# Designing a nanobody against a Brevibacillus DNA-entry nuclease

The target, DNA-entry nuclease from Brevibacillus (possibly one domain): MMFHPDFHPNQGKPFSDEETAYLCKFYATDTLKSLSLALGRLEKSLEYRIKYLKKKALFDYYRAKWDRQMNA

The starting nanobody, numbered sequentially: EVQLVESGGGLVQPGGSLRLSCAASGRTRRILNMAWFRQAPGQEREFVAGILVYFGHTLYADSVRGRFTNSRDNSKNTLYLQMNSLRAEDTAVYYCAASTTPRFALFNSQNAWDYWGQGTLVTVSS

Modelled complex:
Amino acid sequence: MMFHPDFHPNQGKPFSDEETAYLCKFYATDTLKSLSLALGRLEKSLEYRIKYLKKKALFDYYRAKWDRQMNA
Amino acid sequence: EVQLVESGGGLVQPGGSLRLSCAASGRTRRILNMAWFRQAPGQEREFVAGILVYFGHTLYADSVRGRFTNSRDNSKNTLYLQMNSLRAEDTAVYYCAASTTPRFALFNSQNAWDYWGQGTLVTVSS
């Protein structure tokens, strides 16, 4: 999907820890289009974030972080 | 489970304003998304506005953008819809919906929403 200000209001802003945790938690079970709309960012930005987190071995850390926040 | 109760509907003149409330109760920490839908007589139910509970990101149907404001009071688990510059075409039963799953790409589909309120009637008439 091309950039649209109504659908991508957070594009270009730094990812927060909550956004990163949401992304990592639902990456395997939700579509990239749905995650893009939920986070307000382009699909490619989300893919880049995931690649970065996996390269740094942080993906599983953030996926688990979501569950801890919901159980707190 | 989650219960949703709408309030604030009524009769208003064109150009007027109205604020709807949707109080959520029960297991509300599991709510990821909330939305307003509306259904006019003889029409299919249509998406009006949606909000991501944790991120505050909102989406609006084109027909209401600029006139309606969706907001949420986290301390009261209450979703609000401020409706300004009302038109006769806004006459409908307004429904509050909530989702505990991340299928937001389907926001205009009834199947994307797990919980529904009973609705509140808004009539815009001279």

Every structure and binding outcome here is a computational prediction, not a measurement.

## Step 1

Q: The starting design is the first template, or running best. Its Arg29 hydrogen-bonds to the target's Ala72 backbone, Leu32 contacts target Phe26 and Trp66, and Phe55 contacts target Glu18, Glu19, Tyr22 and Leu39. Would it bind better or worse after Arg29Met, Leu32Asp and Phe55Tyr?

A: Worse, the prediction suggests, with no reliable pose. Placing a charge against two aromatic rings may be costly.

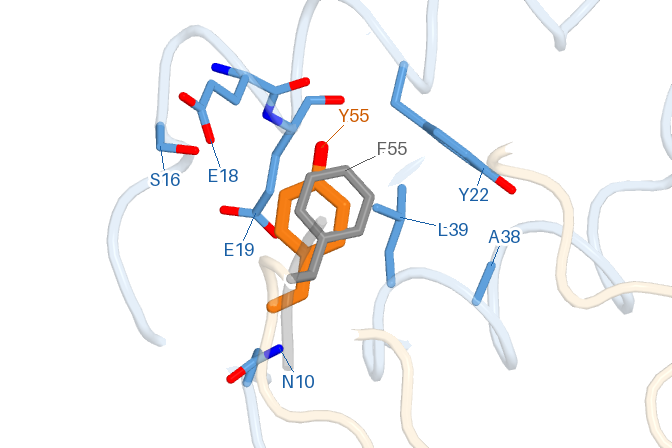
Phe55Tyr near target Glu18, Glu19, Tyr22 and Leu39, with the old side chain gray, the new orange and target residues blue. Dashes in these pictures mark polar contacts in a single prediction; some don't hold up in repeat predictions, and the text doesn't count them.

## Step 2

Q: Besides Phe55's contacts, Leu59 touches target Phe7, and Phe104 touches target Leu37 and Ala38. Are Phe55Tyr, Leu59Ile and Phe104Val together beneficial, detrimental or neutral?

A: Detrimental, as modelled. The pose is uncertain. Both setbacks include Tyr55, but neither isolates it.

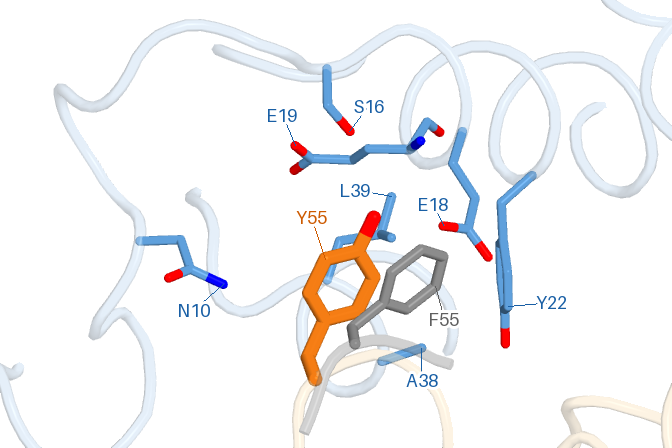
Phe55Tyr beside target Glu18, Tyr22 and Leu39.

## Step 3

Q: Ala105 lies against target Lys33 and Ser34. Which way do Ala105Thr, Arg29Gly and Phe55Asp shift affinity?

A: Downward; predicted affinity drops, and no dependable pose emerges. Asp55 may be repelled by target Glu18 and Glu19.

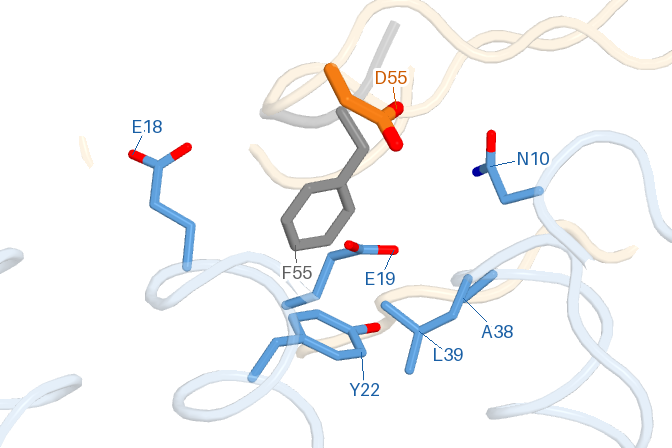
Phe55Asp, overlaid on the template's pose, near target Glu18 and Glu19.

## Step 4

Q: Leu52, near Phe55 in CDR2, touches target Ala38. Are Leu52Met and Phe55Ile likely to strengthen binding?

A: No, they are predicted to weaken it. Both keep hydrophobic character, so shape may matter, but the pose is too uncertain to tell.

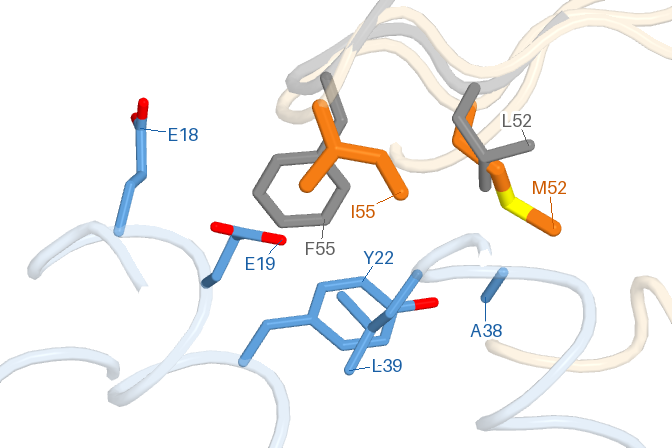
Phe55Ile and Leu52Met near target Tyr22, Ala38 and Leu39.

## Step 5

Q: His57 touches target Pro9 and Gly40 and hydrogen-bonds to the target's Leu37 backbone. Would His57Arg, Arg29Ser and Phe55Ile make binding worse or better?

A: Neither; predicted binding is similar, and the template stays. No trustworthy contacts explain why.

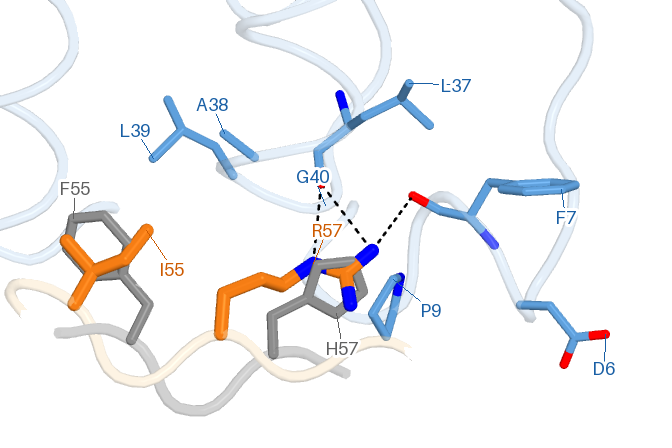
His57Arg and Phe55Ile near target Phe7, Pro9 and Leu37.

## Step 6

Q: Tyr54 rests on target Trp66 and Met70. Would the nanobody bind better or worse after Tyr54Val, Phe55Arg and Phe104Tyr?

A: Worse, by prediction. With three aromatic contact residues altered and no settled pose, the cause is unclear.

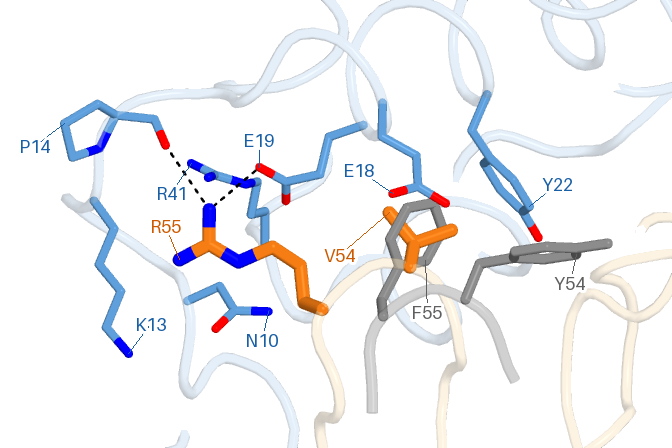
Phe55Arg and Tyr54Val near target Glu18, Glu19 and Tyr22.

## Step 7

Q: Arg103 only grazes target Asp30 and Ser34. Which label fits Arg103Gly with Arg29Ile and Leu59Glu: beneficial, detrimental or neutral?

A: Detrimental in the model, which cannot place the binder reliably. Glu59 may suit target Phe7 less well than leucine does.

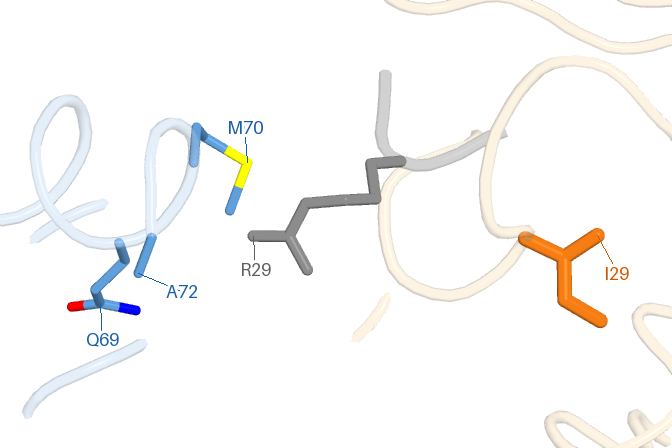
Arg29Ile, overlaid on the template's pose, near target Met70 and Ala72.

## Step 8

Q: Leu52 meets target Ala38, and Tyr54 meets target Trp66 and Met70. In which direction do Leu52Val and Tyr54Asn move affinity?

A: Sharply upward, as predicted, making this the new template. Val52 still touches Ala38, while Asn54 hydrogen-bonds to target Glu18. Pro102 loses its backbone bond to target Ser34. The smaller side chains may let CDR2 seat better, though neither earns sole credit.

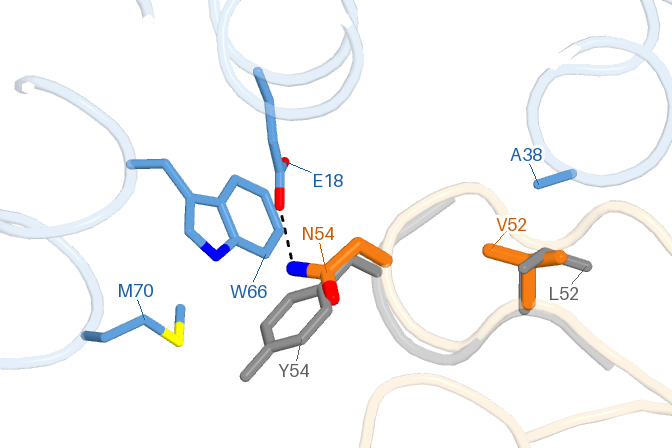
Tyr54Asn and Leu52Val with target Glu18, Ala38, Trp66 and Met70.

## Step 9

Q: Phe55 and Ala105 keep their original contacts, and Phe107 brushes target Leu37. Are Phe55Asn, Ala105Asn and Phe107Trp likely to strengthen binding?

A: No, predicted binding is much weaker, with no reliable pose. Polar Asn55 may be a poor partner for target Tyr22 and Leu39.

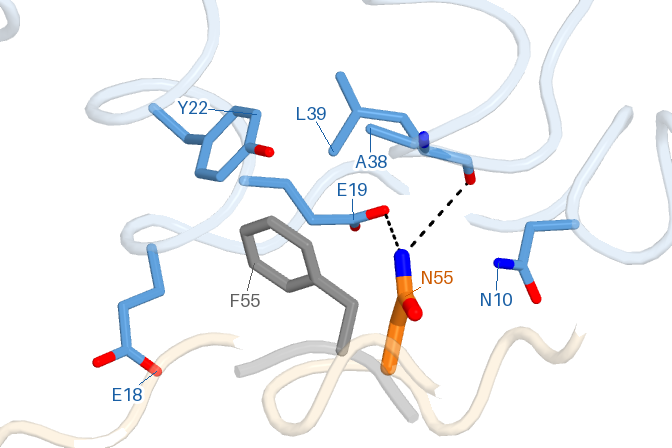
Phe55Asn near target Glu18, Tyr22 and Leu39.

## Step 10

Q: Val52 touches target Ala38, and Arg103 skims target Asp30 and Ser34. Would Val52Met and Arg103Thr make binding worse or better?

A: Much worse, the model predicts. Met52 additionally reaches target Tyr22, and Thr103 remains peripheral. Methionine may crowd the site, but the contacts alone do not explain the drop.

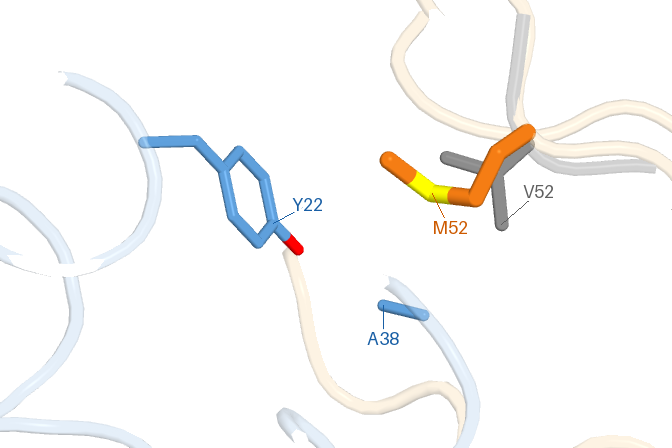
Val52Met with target Tyr22 and Ala38.

## Step 11

Q: Leu32 sits on target Phe26 and Trp66, and His57 now also touches target Phe7. Would binding be better or worse after Leu32Glu, His57Tyr and Arg103Val?

A: Far worse, as computed, and the pose is unresolved. As in step 1, an acid faces the aromatic pair, a plausible liability.

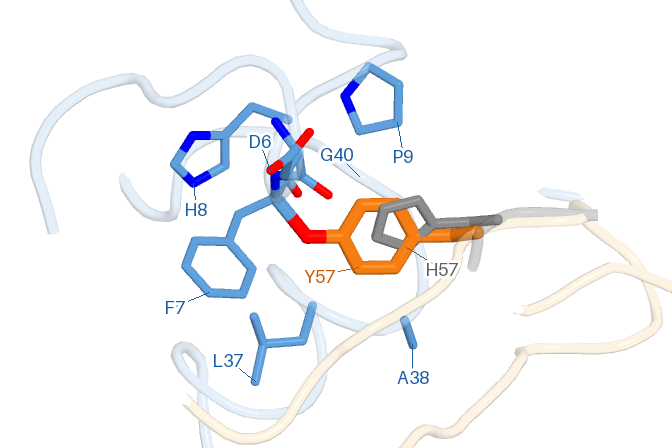
His57Tyr near target Phe7, Pro9, Leu37 and Gly40.

## Step 12

Q: Asn54 bonds to target Glu18, His57 to the target's Leu37 backbone, and Phe104's backbone to target Ser34. Are Asn54Trp, His57Arg and Phe104Val beneficial, detrimental or neutral?

A: Beneficial, by prediction, and all three enter the template. Trp54 spans target Glu18, Trp66 and Gln69. Arg57 hydrogen-bonds to the backbone of target Asp6, Phe7 and Leu37, plausibly helped by its length and multiple donors. Val104 keeps the Ser34 bond, while Leu59 leaves Phe7.

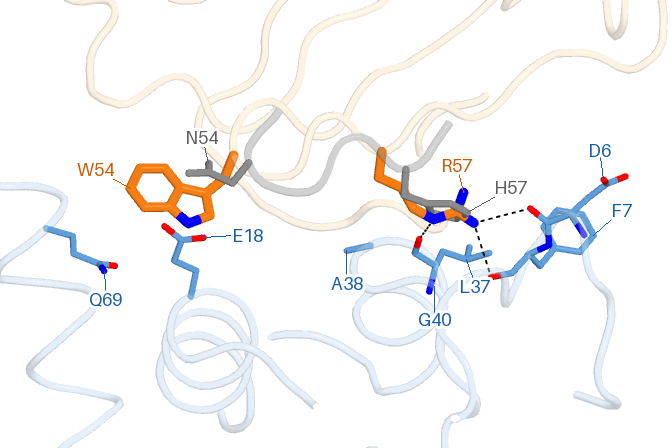
His57Arg and Asn54Trp with target Asp6, Phe7, Glu18, Leu37 and Gln69.

## Step 13

Q: Leu32 covers target Phe26 and Trp66, Trp54 also meets Trp66, and Arg103 grazes target Asp30. Which way do Leu32Asn, Trp54Tyr and Arg103His shift affinity?

A: Steeply downward in the prediction. Asn32 makes no lasting contact, and Tyr54 rests on target Trp66 and Met70. His103 hydrogen-bonds to Asp30, which Pro102 stops touching. Losing leucine's hydrophobic packing may outweigh the new bond.

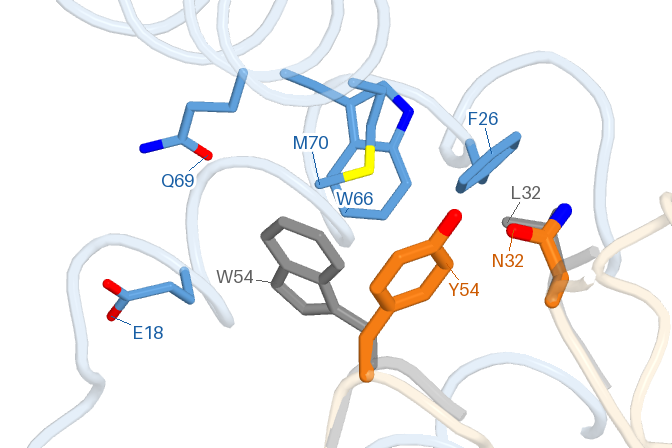
Trp54Tyr and Leu32Asn near target Phe26, Trp66 and Met70.

## Step 14

Q: Arg29 bonds to the backbone of target Met70 and Ala72, Val52 touches target Ala38, and Pro102 touches target Phe26 and Asp30. Are Arg29Leu, Val52Ile and Pro102Gln likely to strengthen binding?

A: No, they are expected to weaken it. Ile52 and Trp54 reach target Tyr22, and Gln102 hydrogen-bonds to it. However, Leu29 loses arginine's bonds, and Arg57 trades its target Asp6 bond for one to Ala38. Losing proline's rigidity may also loosen CDR3.

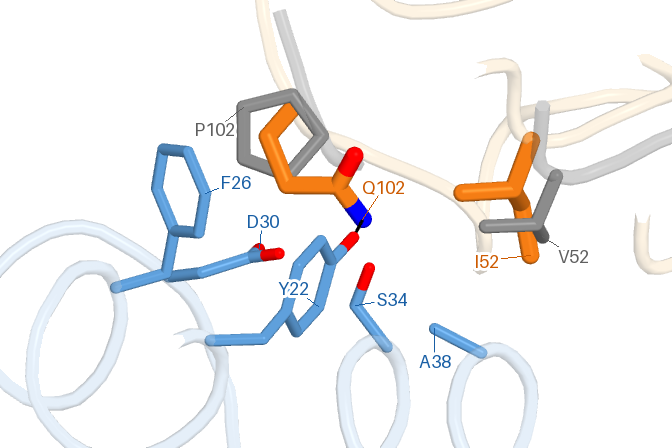
Pro102Gln and Val52Ile with target Tyr22, Phe26 and Ala38.

## Step 15

Q: Arg29 and Arg57 bond to the target's backbone, and Val104 lies against target Ser34, Leu37 and Ala38. Would Arg29Tyr, Arg57Glu and Val104Thr make binding worse or better?

A: Much worse, as modelled, with no credible pose. Glutamate cannot donate hydrogen bonds to backbone carbonyls, which probably contributes.

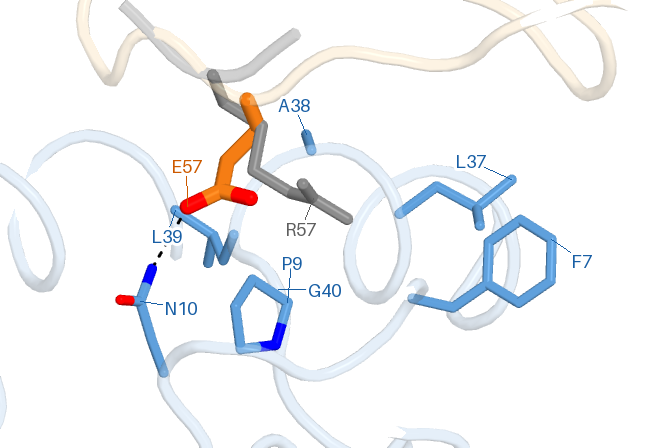
Arg57Glu near target Phe7, Pro9, Leu37 and Gly40.

## Step 16

Q: Leu32 contacts target Phe26 and Trp66, while Thr101 has no persistent partner. Would the nanobody bind better or worse after Leu32Asn and Thr101Ser?

A: Far worse, the prediction says. Asn32 hardly reaches the rings, Ser101 stays uninvolved, and Val104 and Ala105 lose packing against target Ser34 and Lys33, respectively. Together with step 13, this points toward the loss of Leu32.

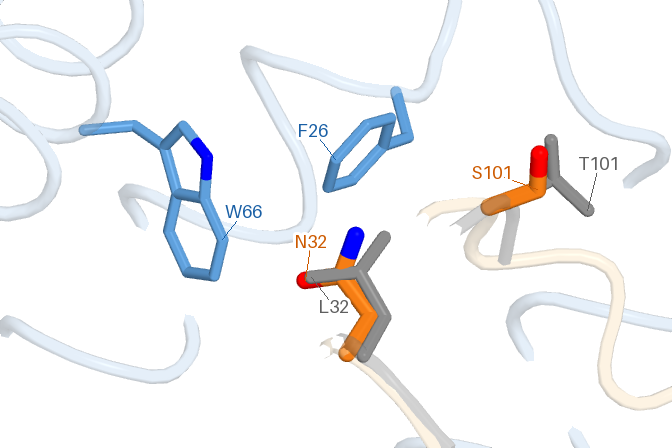
Leu32Asn and Thr101Ser, with target Phe26 and Trp66.

## Step 17

Q: Trp54 touches target Glu18, Trp66 and Gln69, Phe55 retains its original partners, and Arg103 skims target Asp30. Are Trp54Tyr, Phe55Val and Arg103His beneficial, detrimental or neutral?

A: Beneficial, as predicted, and the template takes all three. Tyr54 adds target Ala21, Tyr22 and Met70 and hydrogen-bonds to Gln69. Val55 keeps phenylalanine's partners, His103 bonds to Asp30, and Val52 gains Tyr22, though Arg57 loses its target Asp6 bond. Step 13 also has Tyr54 and His103, so the difference lies in keeping Leu32, adding Val55, or both. The smaller valine may let Tyr54 settle deeper.

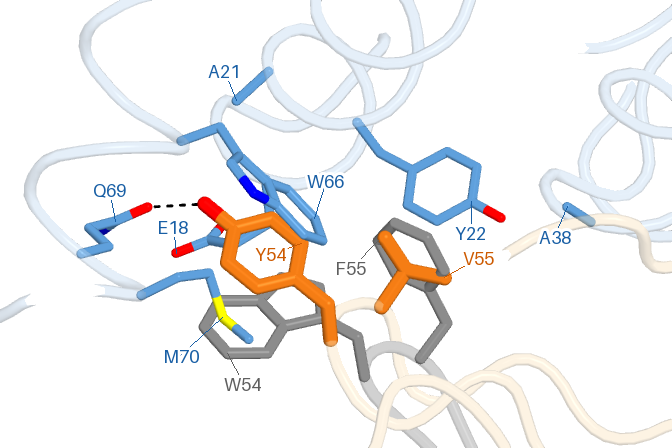
Trp54Tyr and Phe55Val with target Glu18, Ala21, Tyr22, Trp66, Gln69 and Met70.

## What the target wants

The best design comes from step 17: EVQLVESGGGLVQPGGSLRLSCAASGRTRRILNMAWFRQAPGQEREFVAGIVVYVGRTLYADSVRGRFTNSRDNSKNTLYLQMNSLRAEDTAVYYCAASTTPHVALFNSQNAWDYWGQGTLVTVSS

It carries Leu52Val, Phe55Val, His57Arg, Arg103His and Phe104Val, with Tyr54 restored. It is predicted to bind far better than the start, with moderate confidence in its interface.

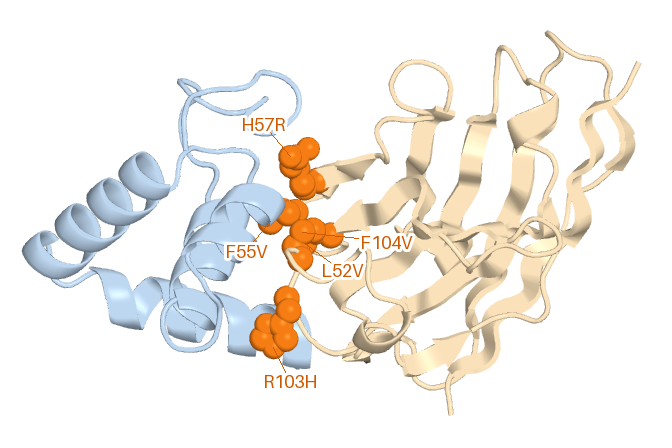
The final complex, with the target pale blue, the binder pale orange and side chains differing from the start as orange spheres.

The predictions favor hydrophobic Leu32 against target Phe26 and Trp66. In CDR2, they favor compact valines at 52 and 55 around target Tyr22, an aromatic residue at 54 reaching Trp66 and Gln69 (though asparagine also serves in one improved design), and Arg57 donating hydrogen bonds to the target's backbone. Framework Arg65 keeps its salt bridge with target Asp6. In CDR3, Pro102 meets target Phe26, His103 bonds to target Asp30, and small, nonpolar Val104 and Ala105 hold target Ser34 through their backbones.

The predictions disfavor polar or acidic residues at binder position 32, acids at 55 and 57, and enlarging Val52. Because replacements always come in groups, each preference remains an inference.